Target: type II toxin-antitoxin system HigB family toxin from Phycisphaerae bacterium.

Target sequence: MNVISRKKLKAFYDATSERRRHAKAFEDWFKLCRKARWQTFQDVKALFGQTDTARDTATRRTATIFDIGGNKYRIVTLIDYLRQTVFITHVMDHAEYDRQKWKKEI

Starting minibinder: LRRLTPREERRFSEMEFRYLRRTFAGPGSTPAKDRLLRSLARDTVRENNEQALEDARTGRGPAARAAAALQ

The predicted pose of the binder on its target:
């Protein structure tokens, strides 16, 4: 699938030396998304078993949330299955993800 | 084939933003959600233009790929 954008991903993991230790995990995730042809969330979960969804009940939008580095980081995405595009909205550590500020922004 | 002008980039980004807003936000969007979707729209247009320029440079493009699929 097209992944928009790698720049946002790289900006996050290059920001600190701690995050740079996980660069391979972020890039492997990117490469797997680039190769994938997901039609539904079931296809995503089959490849990434720790993937979760967050749904706004008012608008019924669904965010797809990926786990990177064994609960250290979260990638929040919006997935357009019709156009085969993954939009990276937020890349965060676990603590920032749990504060849920990102939910107000998607 | 050439780089988009700033005017063309703005026009295509606005078109993409309207699509993303309909698809992911709907009528209840907020200024924060709109800022996010405008950023994603701009990135999409820029990356698509960069890919098109790369395809032209290497002789591989959507039209060539589409034509091959019809063979």

Every structure and outcome here is a computed prediction, not a measurement.

## Step 1: Leu36 and Asp43

Problem: Binder Leu36 rests against target Thr89 and Ile106, while binder Asp43 grazes target Ile4 and Ser5. What do Leu36Phe and Asp43Pro do?

Solution: The variant is predicted to bind far worse than the starting design, which remains the reference. It cannot be placed reliably on the target. Proline may disrupt helix 2, which holds both positions.

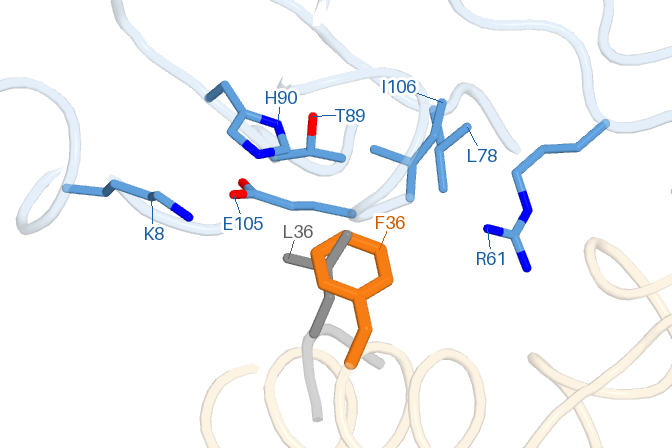
Leu36Phe, old side chain gray and new orange, with target residues including Thr89 and Ile106 in blue. These views use one predicted model apiece and draw its polar contacts as dashes; the text counts only contacts that most of the models share.

## Step 2: Arg22 and Ser29

Problem: Neither Arg22 in the binder's helix 1 nor Ser29 in its loop touches the target consistently. How do Arg22Glu and Ser29Ala fare?

Solution: Predicted binding is far better, and both changes enter the reference. The binder shifts, and its Glu22 forms a backbone hydrogen bond with target Arg61. Replacing a positive charge near that arginine may help, though neither change is tested alone.

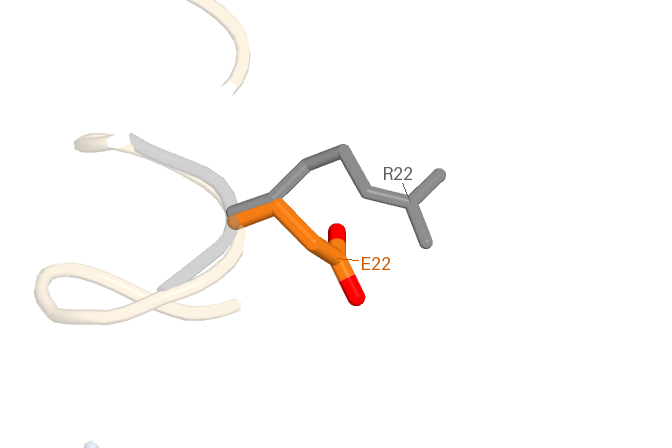
Arg22Glu on the binder.

## Step 3: Tyr19 and Phe24

Problem: Binder Tyr19 hydrogen-bonds to target Asp80 and leans on target Arg83. Binder Phe24 nestles among target Leu78, Ile79, Asp80 and Phe87. What follows from Tyr19Trp and Phe24Ser?

Solution: This pair is predicted to bind far worse. Trp19 keeps only target Arg83, and Ser24 hydrogen-bonds to target Arg61. Serine is probably too small and polar for the largely hydrophobic patch the ring covered.

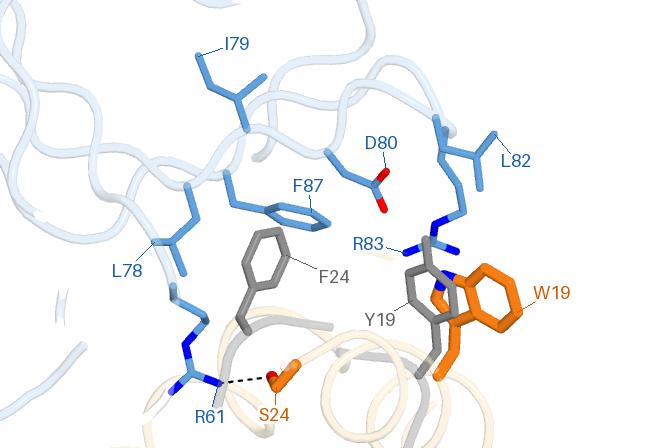
Phe24Ser and Tyr19Trp with target Arg61, Asp80, Arg83 and Phe87.

## Step 4: Lys33 and Leu36

Problem: Binder Lys33 forms a salt bridge with target Asp56, binder Leu36 touches target Thr89, and both meet target Ile106. What about Lys33Ile and Leu36Arg?

Solution: Predicted binding is about the same, so the reference stays. Ile33 retains target Ile106. Arg36 hydrogen-bonds to the target's Thr89 backbone and His90 and pairs with its Glu105. Repulsion from target Lys8 and the lost bridge may offset those gains.

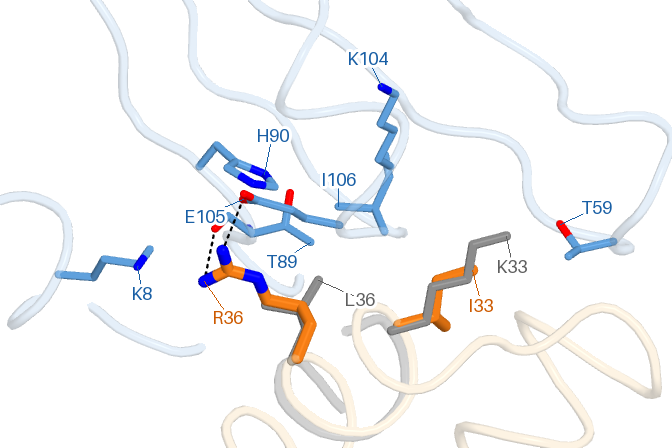
Leu36Arg and Lys33Ile with target Lys8, His90, Glu105 and Ile106.

## Step 5: Phe24 and Leu40

Problem: Binder Phe24 covers target Leu78 through Asp80 and shares target Phe87 with binder Leu40. How do Phe24Tyr and Leu40Asp compare?

Solution: Far worse binding is predicted, with no dependable placement. Burying a charge against target Phe87 is probably costly, and the added hydroxyl may be too.

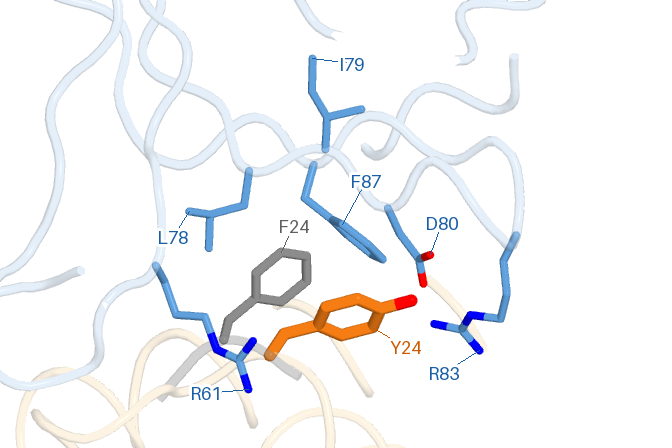
Phe24Tyr laid onto the earlier pose, with target Leu78, Asp80 and Phe87.

## Step 6: Asn49 and Ala66

Problem: Binder Asn49 in helix 2 and Ala66 in helix 3 lack lasting target contacts. What comes of Asn49His and Ala66Leu?

Solution: The design is predicted to bind better and becomes the reference. His49 stays off the interface, Leu66 brushes target Arg37, and binder Lys33 gains a hydrogen bond to the backbone of target Ile106. These small differences do not clearly explain the gain.

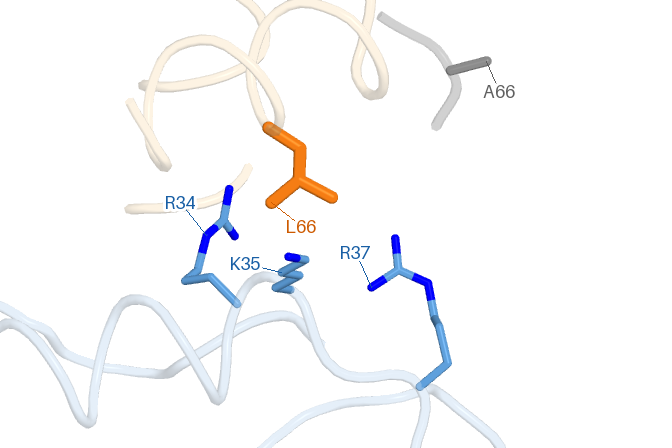
Ala66Leu with target Arg34, Lys35 and Arg37, the old binder overlaid on the new pose.

## Step 7: Glu50 and Leu70

Problem: Binder Glu50 forms a salt bridge with target Lys7, while binder Leu70 has no regular target partner. What do Glu50Asp and Leu70Ser do?

Solution: Predicted binding hardly changes, and the reference stands. Neither new residue engages the target, suggesting the bridge is dispensable.

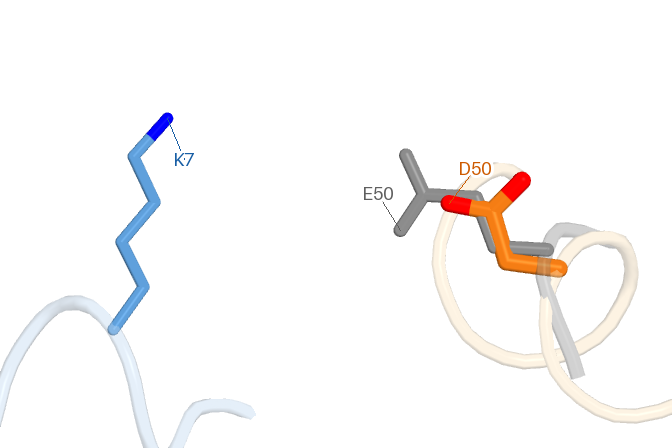
Glu50Asp with target Lys7.

## Step 8: Leu40 and Thr44

Problem: Binder Leu40 sits against target Phe87, and binder Thr44 skims target Ile4 and Phe87. What happens with Leu40Tyr and Thr44Trp?

Solution: The variant is expected to bind far worse, and its position is uncertain. Two large rings a helical turn apart may crowd the target's strands.

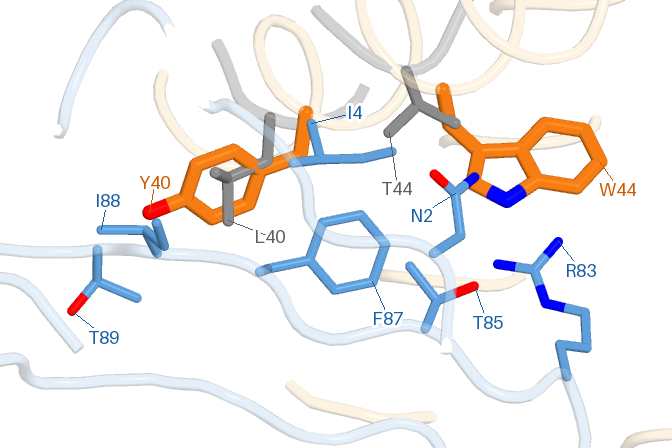
Leu40Tyr and Thr44Trp with target Ile4 and Phe87.

## Step 9: Glu16 and Asn48

Problem: Binder Glu16 forms a salt bridge with target Arg83, and binder Asn48 hydrogen-bonds to target Asn2. How do Glu16Ala and Asn48Leu fare?

Solution: Modelled binding is far worse. Both links vanish, as nonpolar side chains can supply neither, and either loss could be responsible.

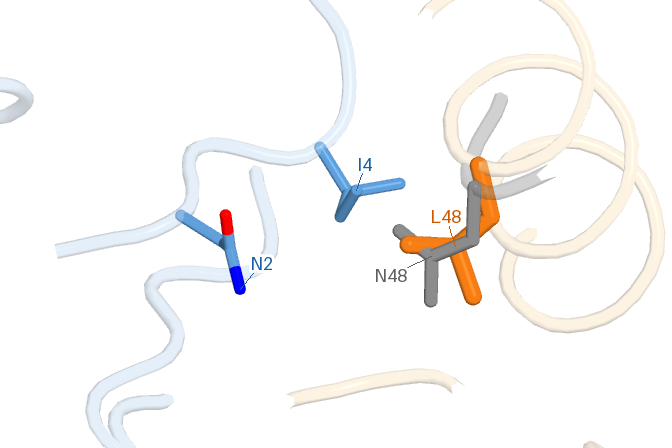
Asn48Leu with target Asn2 and Ile4.

## Step 10: Leu20 and Leu37

Problem: Binder Leu20 presses on target Phe87, and binder Leu37 just reaches target Leu78. What about Leu20Tyr and Leu37Ile?

Solution: The prediction is far worse binding, without a trustworthy arrangement. Tyrosine may be too bulky here, or isoleucine's branching may disturb helix packing.

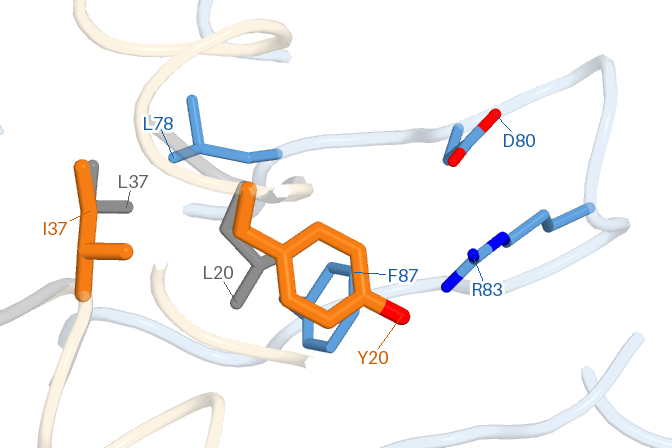
Leu20Tyr and Leu37Ile with target Leu78 and Phe87.

## Step 11: Glu16 and Leu66

Problem: Binder Glu16 pairs with target Arg83, while binder Leu66 brushes target Arg37. What results from Glu16Trp and Leu66Val?

Solution: This design is predicted to bind far worse. Neither new residue holds a contact, and binder Tyr19 and Lys33 also lose interactions. The missing salt bridge, shared with step 9, is a likely cause.

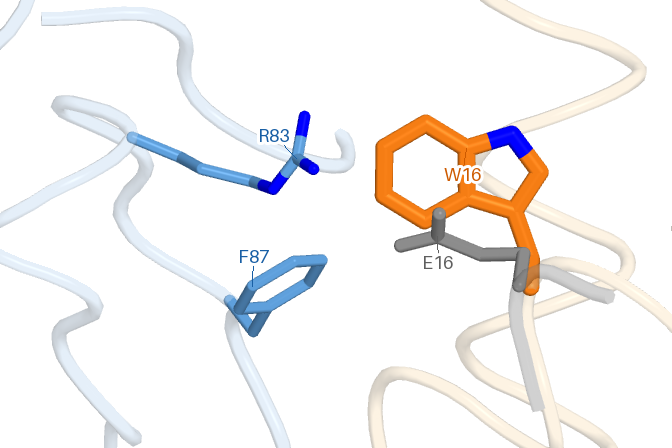
Glu16Trp with target Arg83 and Phe87.

## Step 12: Leu37 and Glu47

Problem: Binder Leu37 grazes target Leu78. Binder Glu47 lies against target Ile4 and Ser5, hydrogen-bonding to the latter. What do Leu37Val and Glu47Arg do?

Solution: Computed binding is far worse. The binder sits differently, with Arg47 disengaged and Val37 skimming target Leu32 and Leu47. Arginine may be unwelcome near the target's positive Arg6 and Lys7.

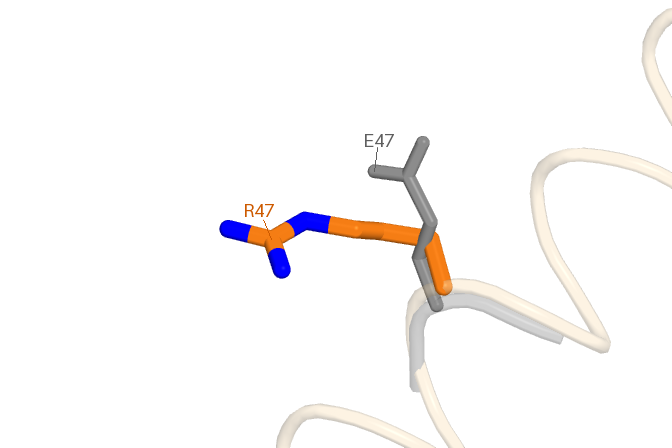
Glu47Arg, with the old binder overlaid on the new pose.

## Step 13: Tyr19 and Leu70

Problem: Binder Tyr19 contacts target Asp80 and Arg83, whereas binder Leu70 is off the interface. How do Tyr19Lys and Leu70Glu compare?

Solution: They are predicted to leave binding about level and are not kept. Glu70 finds no partner. Lys19 loses target Asp80 but still lies along target Arg83 despite their like charges, so the tyrosine's hydrogen bond seems optional.

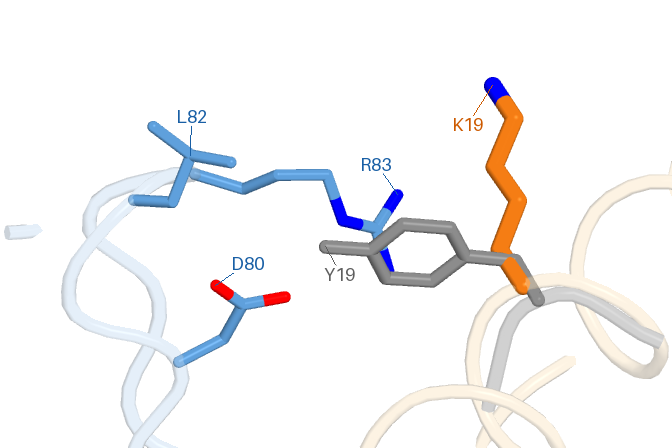
Tyr19Lys with target Asp80, Leu82 and Arg83.

## Step 14: Asn48 and Ala52

Problem: Binder Asn48 hydrogen-bonds to target Asn2, and binder Ala52 has no stable contact. What follows from Asn48Arg and Ala52Glu?

Solution: The variant is predicted to bind worse. Arg48 gives up the bond and approaches target Arg83, which probably repels it. Glu52 stays free, and binder Glu50 loses its bridge to target Lys7.

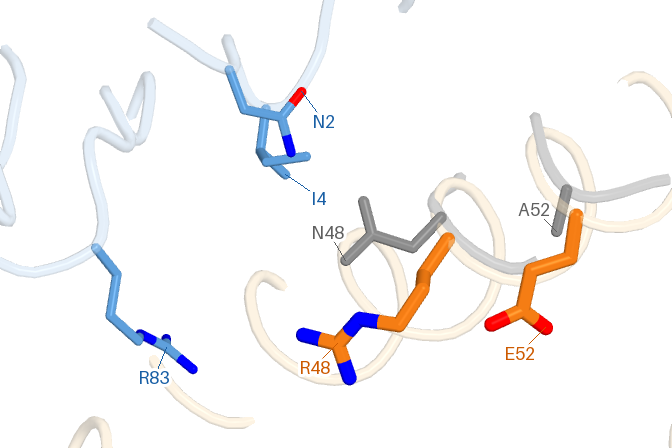
Asn48Arg and Ala52Glu with target Asn2, Ile4 and Arg83.

## Step 15: Leu40 and Glu47

Problem: Binder Leu40 meets target Phe87, and binder Glu47 meets target Ile4 and Ser5. What happens with Leu40Gln and Glu47Gln?

Solution: Far worse binding is expected. The binder shifts, Gln40 moves onto target Ile4, Gln47 disengages, and Glu16 loses target Arg83. A polar amide probably replaces leucine poorly against an aromatic ring, though the lost charge may also matter.

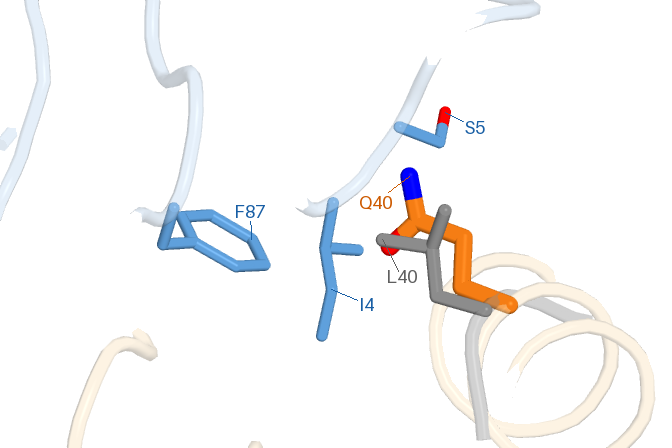
Leu40Gln with target Ile4, Ser5 and Phe87, the old binder overlaid on the new pose.

## Step 16: Leu40 and Leu66

Problem: Binder Leu40 rests on target Phe87, and binder Leu66 grazes target Arg37. How do Leu40His and Leu66Ala fare?

Solution: The pair is predicted to bind far worse. The binder relocates, with Ala66 free and His40 hydrogen-bonding to target Asp28 among target Lys31, Leu32 and Lys35. Histidine may be too polar or wrongly shaped for leucine's place.

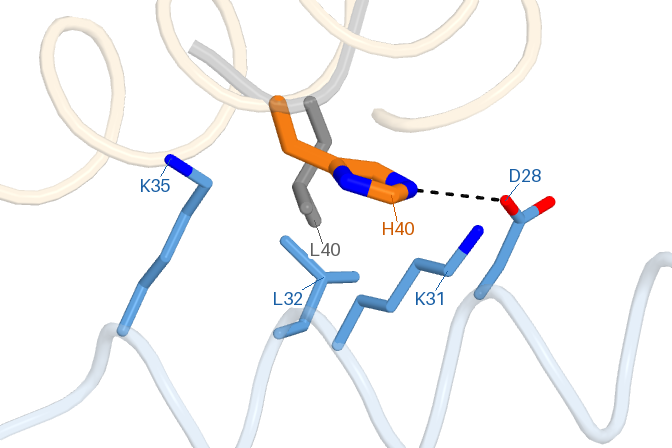
Leu40His with target Asp28, Lys31, Leu32 and Lys35, the old binder overlaid on the new pose.

## Step 17: Phe12 and Leu66

Problem: Binder Phe12 in helix 1 has no consistent target partner, and binder Leu66 just reaches target Arg37. What about Phe12Leu and Leu66Ala?

Solution: Modelled binding is essentially unchanged, and the reference stays. Neither new residue engages the target. Leu66 thus appears dispensable, which points to His40 as the trouble in step 16.

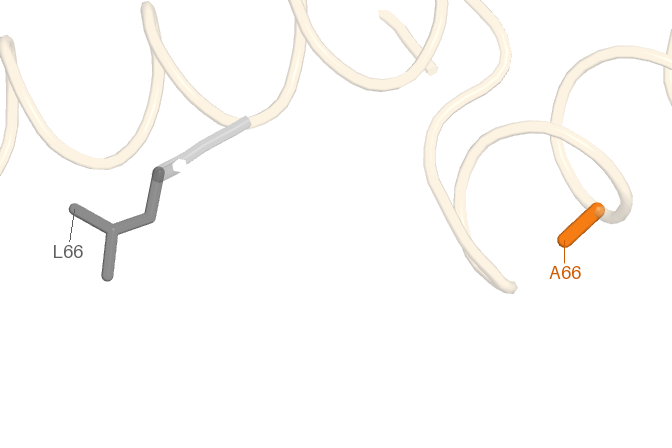
Leu66Ala, with the old binder overlaid on the new pose.

## Step 18: Thr30 and Asp43

Problem: Binder loop residue Thr30 skims target Lys104, and binder Asp43 leans on target Ser5. What do Thr30Ser and Asp43Thr do?

Solution: Similar binding is predicted, and neither is adopted. Ser30 keeps the light contact, while Thr43 settles against target Ile4. This tolerance suggests position 43 needs no charge.

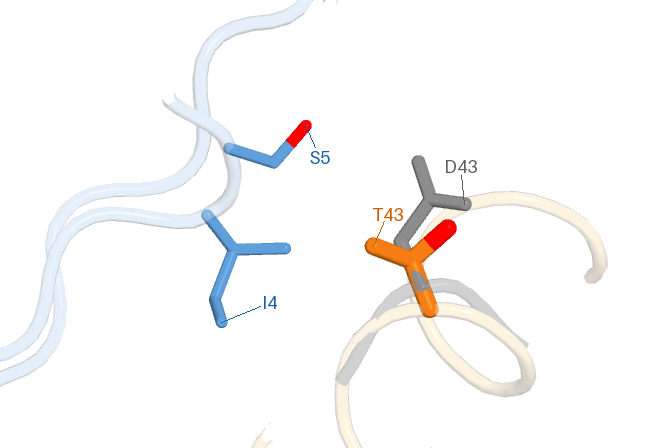
Asp43Thr with target Ile4 and Ser5.

## Step 19: Gly26 and Glu47

Problem: Binder loop residue Gly26 brushes target Arg61, while binder Glu47 touches target Ile4 and hydrogen-bonds to target Ser5. What comes of Gly26Gln and Glu47Met?

Solution: The design is predicted to bind worse. Gln26 grazes target Ala58 and Thr59, and Met47 keeps only target Ile4. Losing the hydrogen bond or glycine's flexibility could explain the decline.

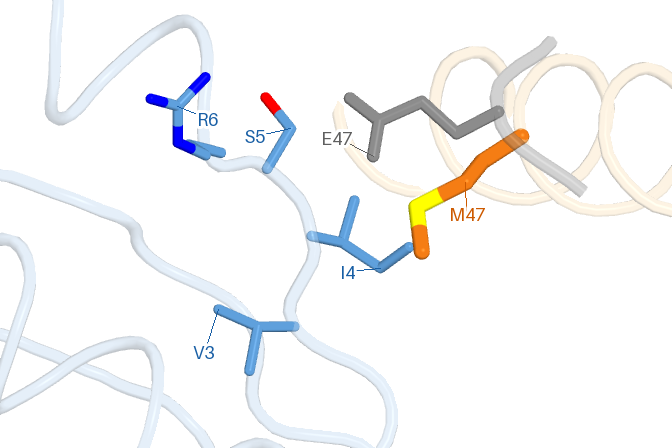
Glu47Met with target Ile4 and Ser5.

## What the target wants

The best design comes from step 6. It carries Arg22Glu, Ser29Ala, Asn49His and Ala66Leu, has a confidently modelled interface, and is predicted to bind far better than the start.

Final sequence: LRRLTPREERRFSEMEFRYLRETFAGPGATPAKDRLLRSLARDTVRENHEQALEDARTGRGPAARLAAALQ

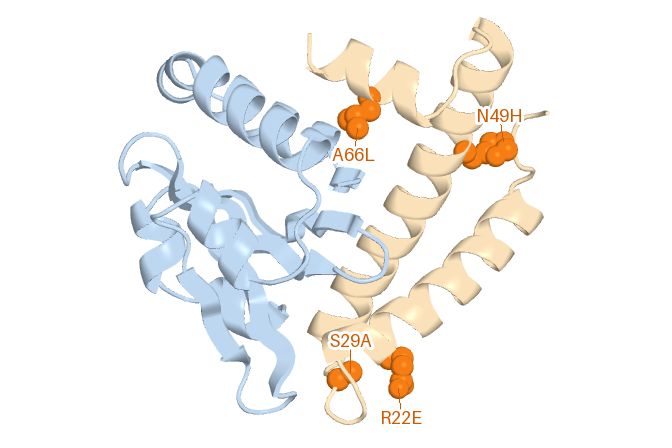
The final complex, target pale blue and binder pale orange, with changed side chains as orange spheres.

The predictions favor a hydrophobic centre of binder Leu20, Phe24 and Leu40 around target Phe87. At its edges they favor an acidic Glu16 facing target Arg83, and hydrogen bonds from binder Glu47 and Asn48 to target Ser5 and Asn2, respectively. The binder's backbone near positions 22 to 24 meets target Arg61, and the largest gain accompanies removing a positive charge there. Binder positions 19, 33, 36, 43 and 50 allow some variation.

Because changes come in pairs, individual roles remain inferences. Still, the predictions argue against polar or bulky replacements in the centre, arginine at binder position 47 or 48, and proline within helix 2.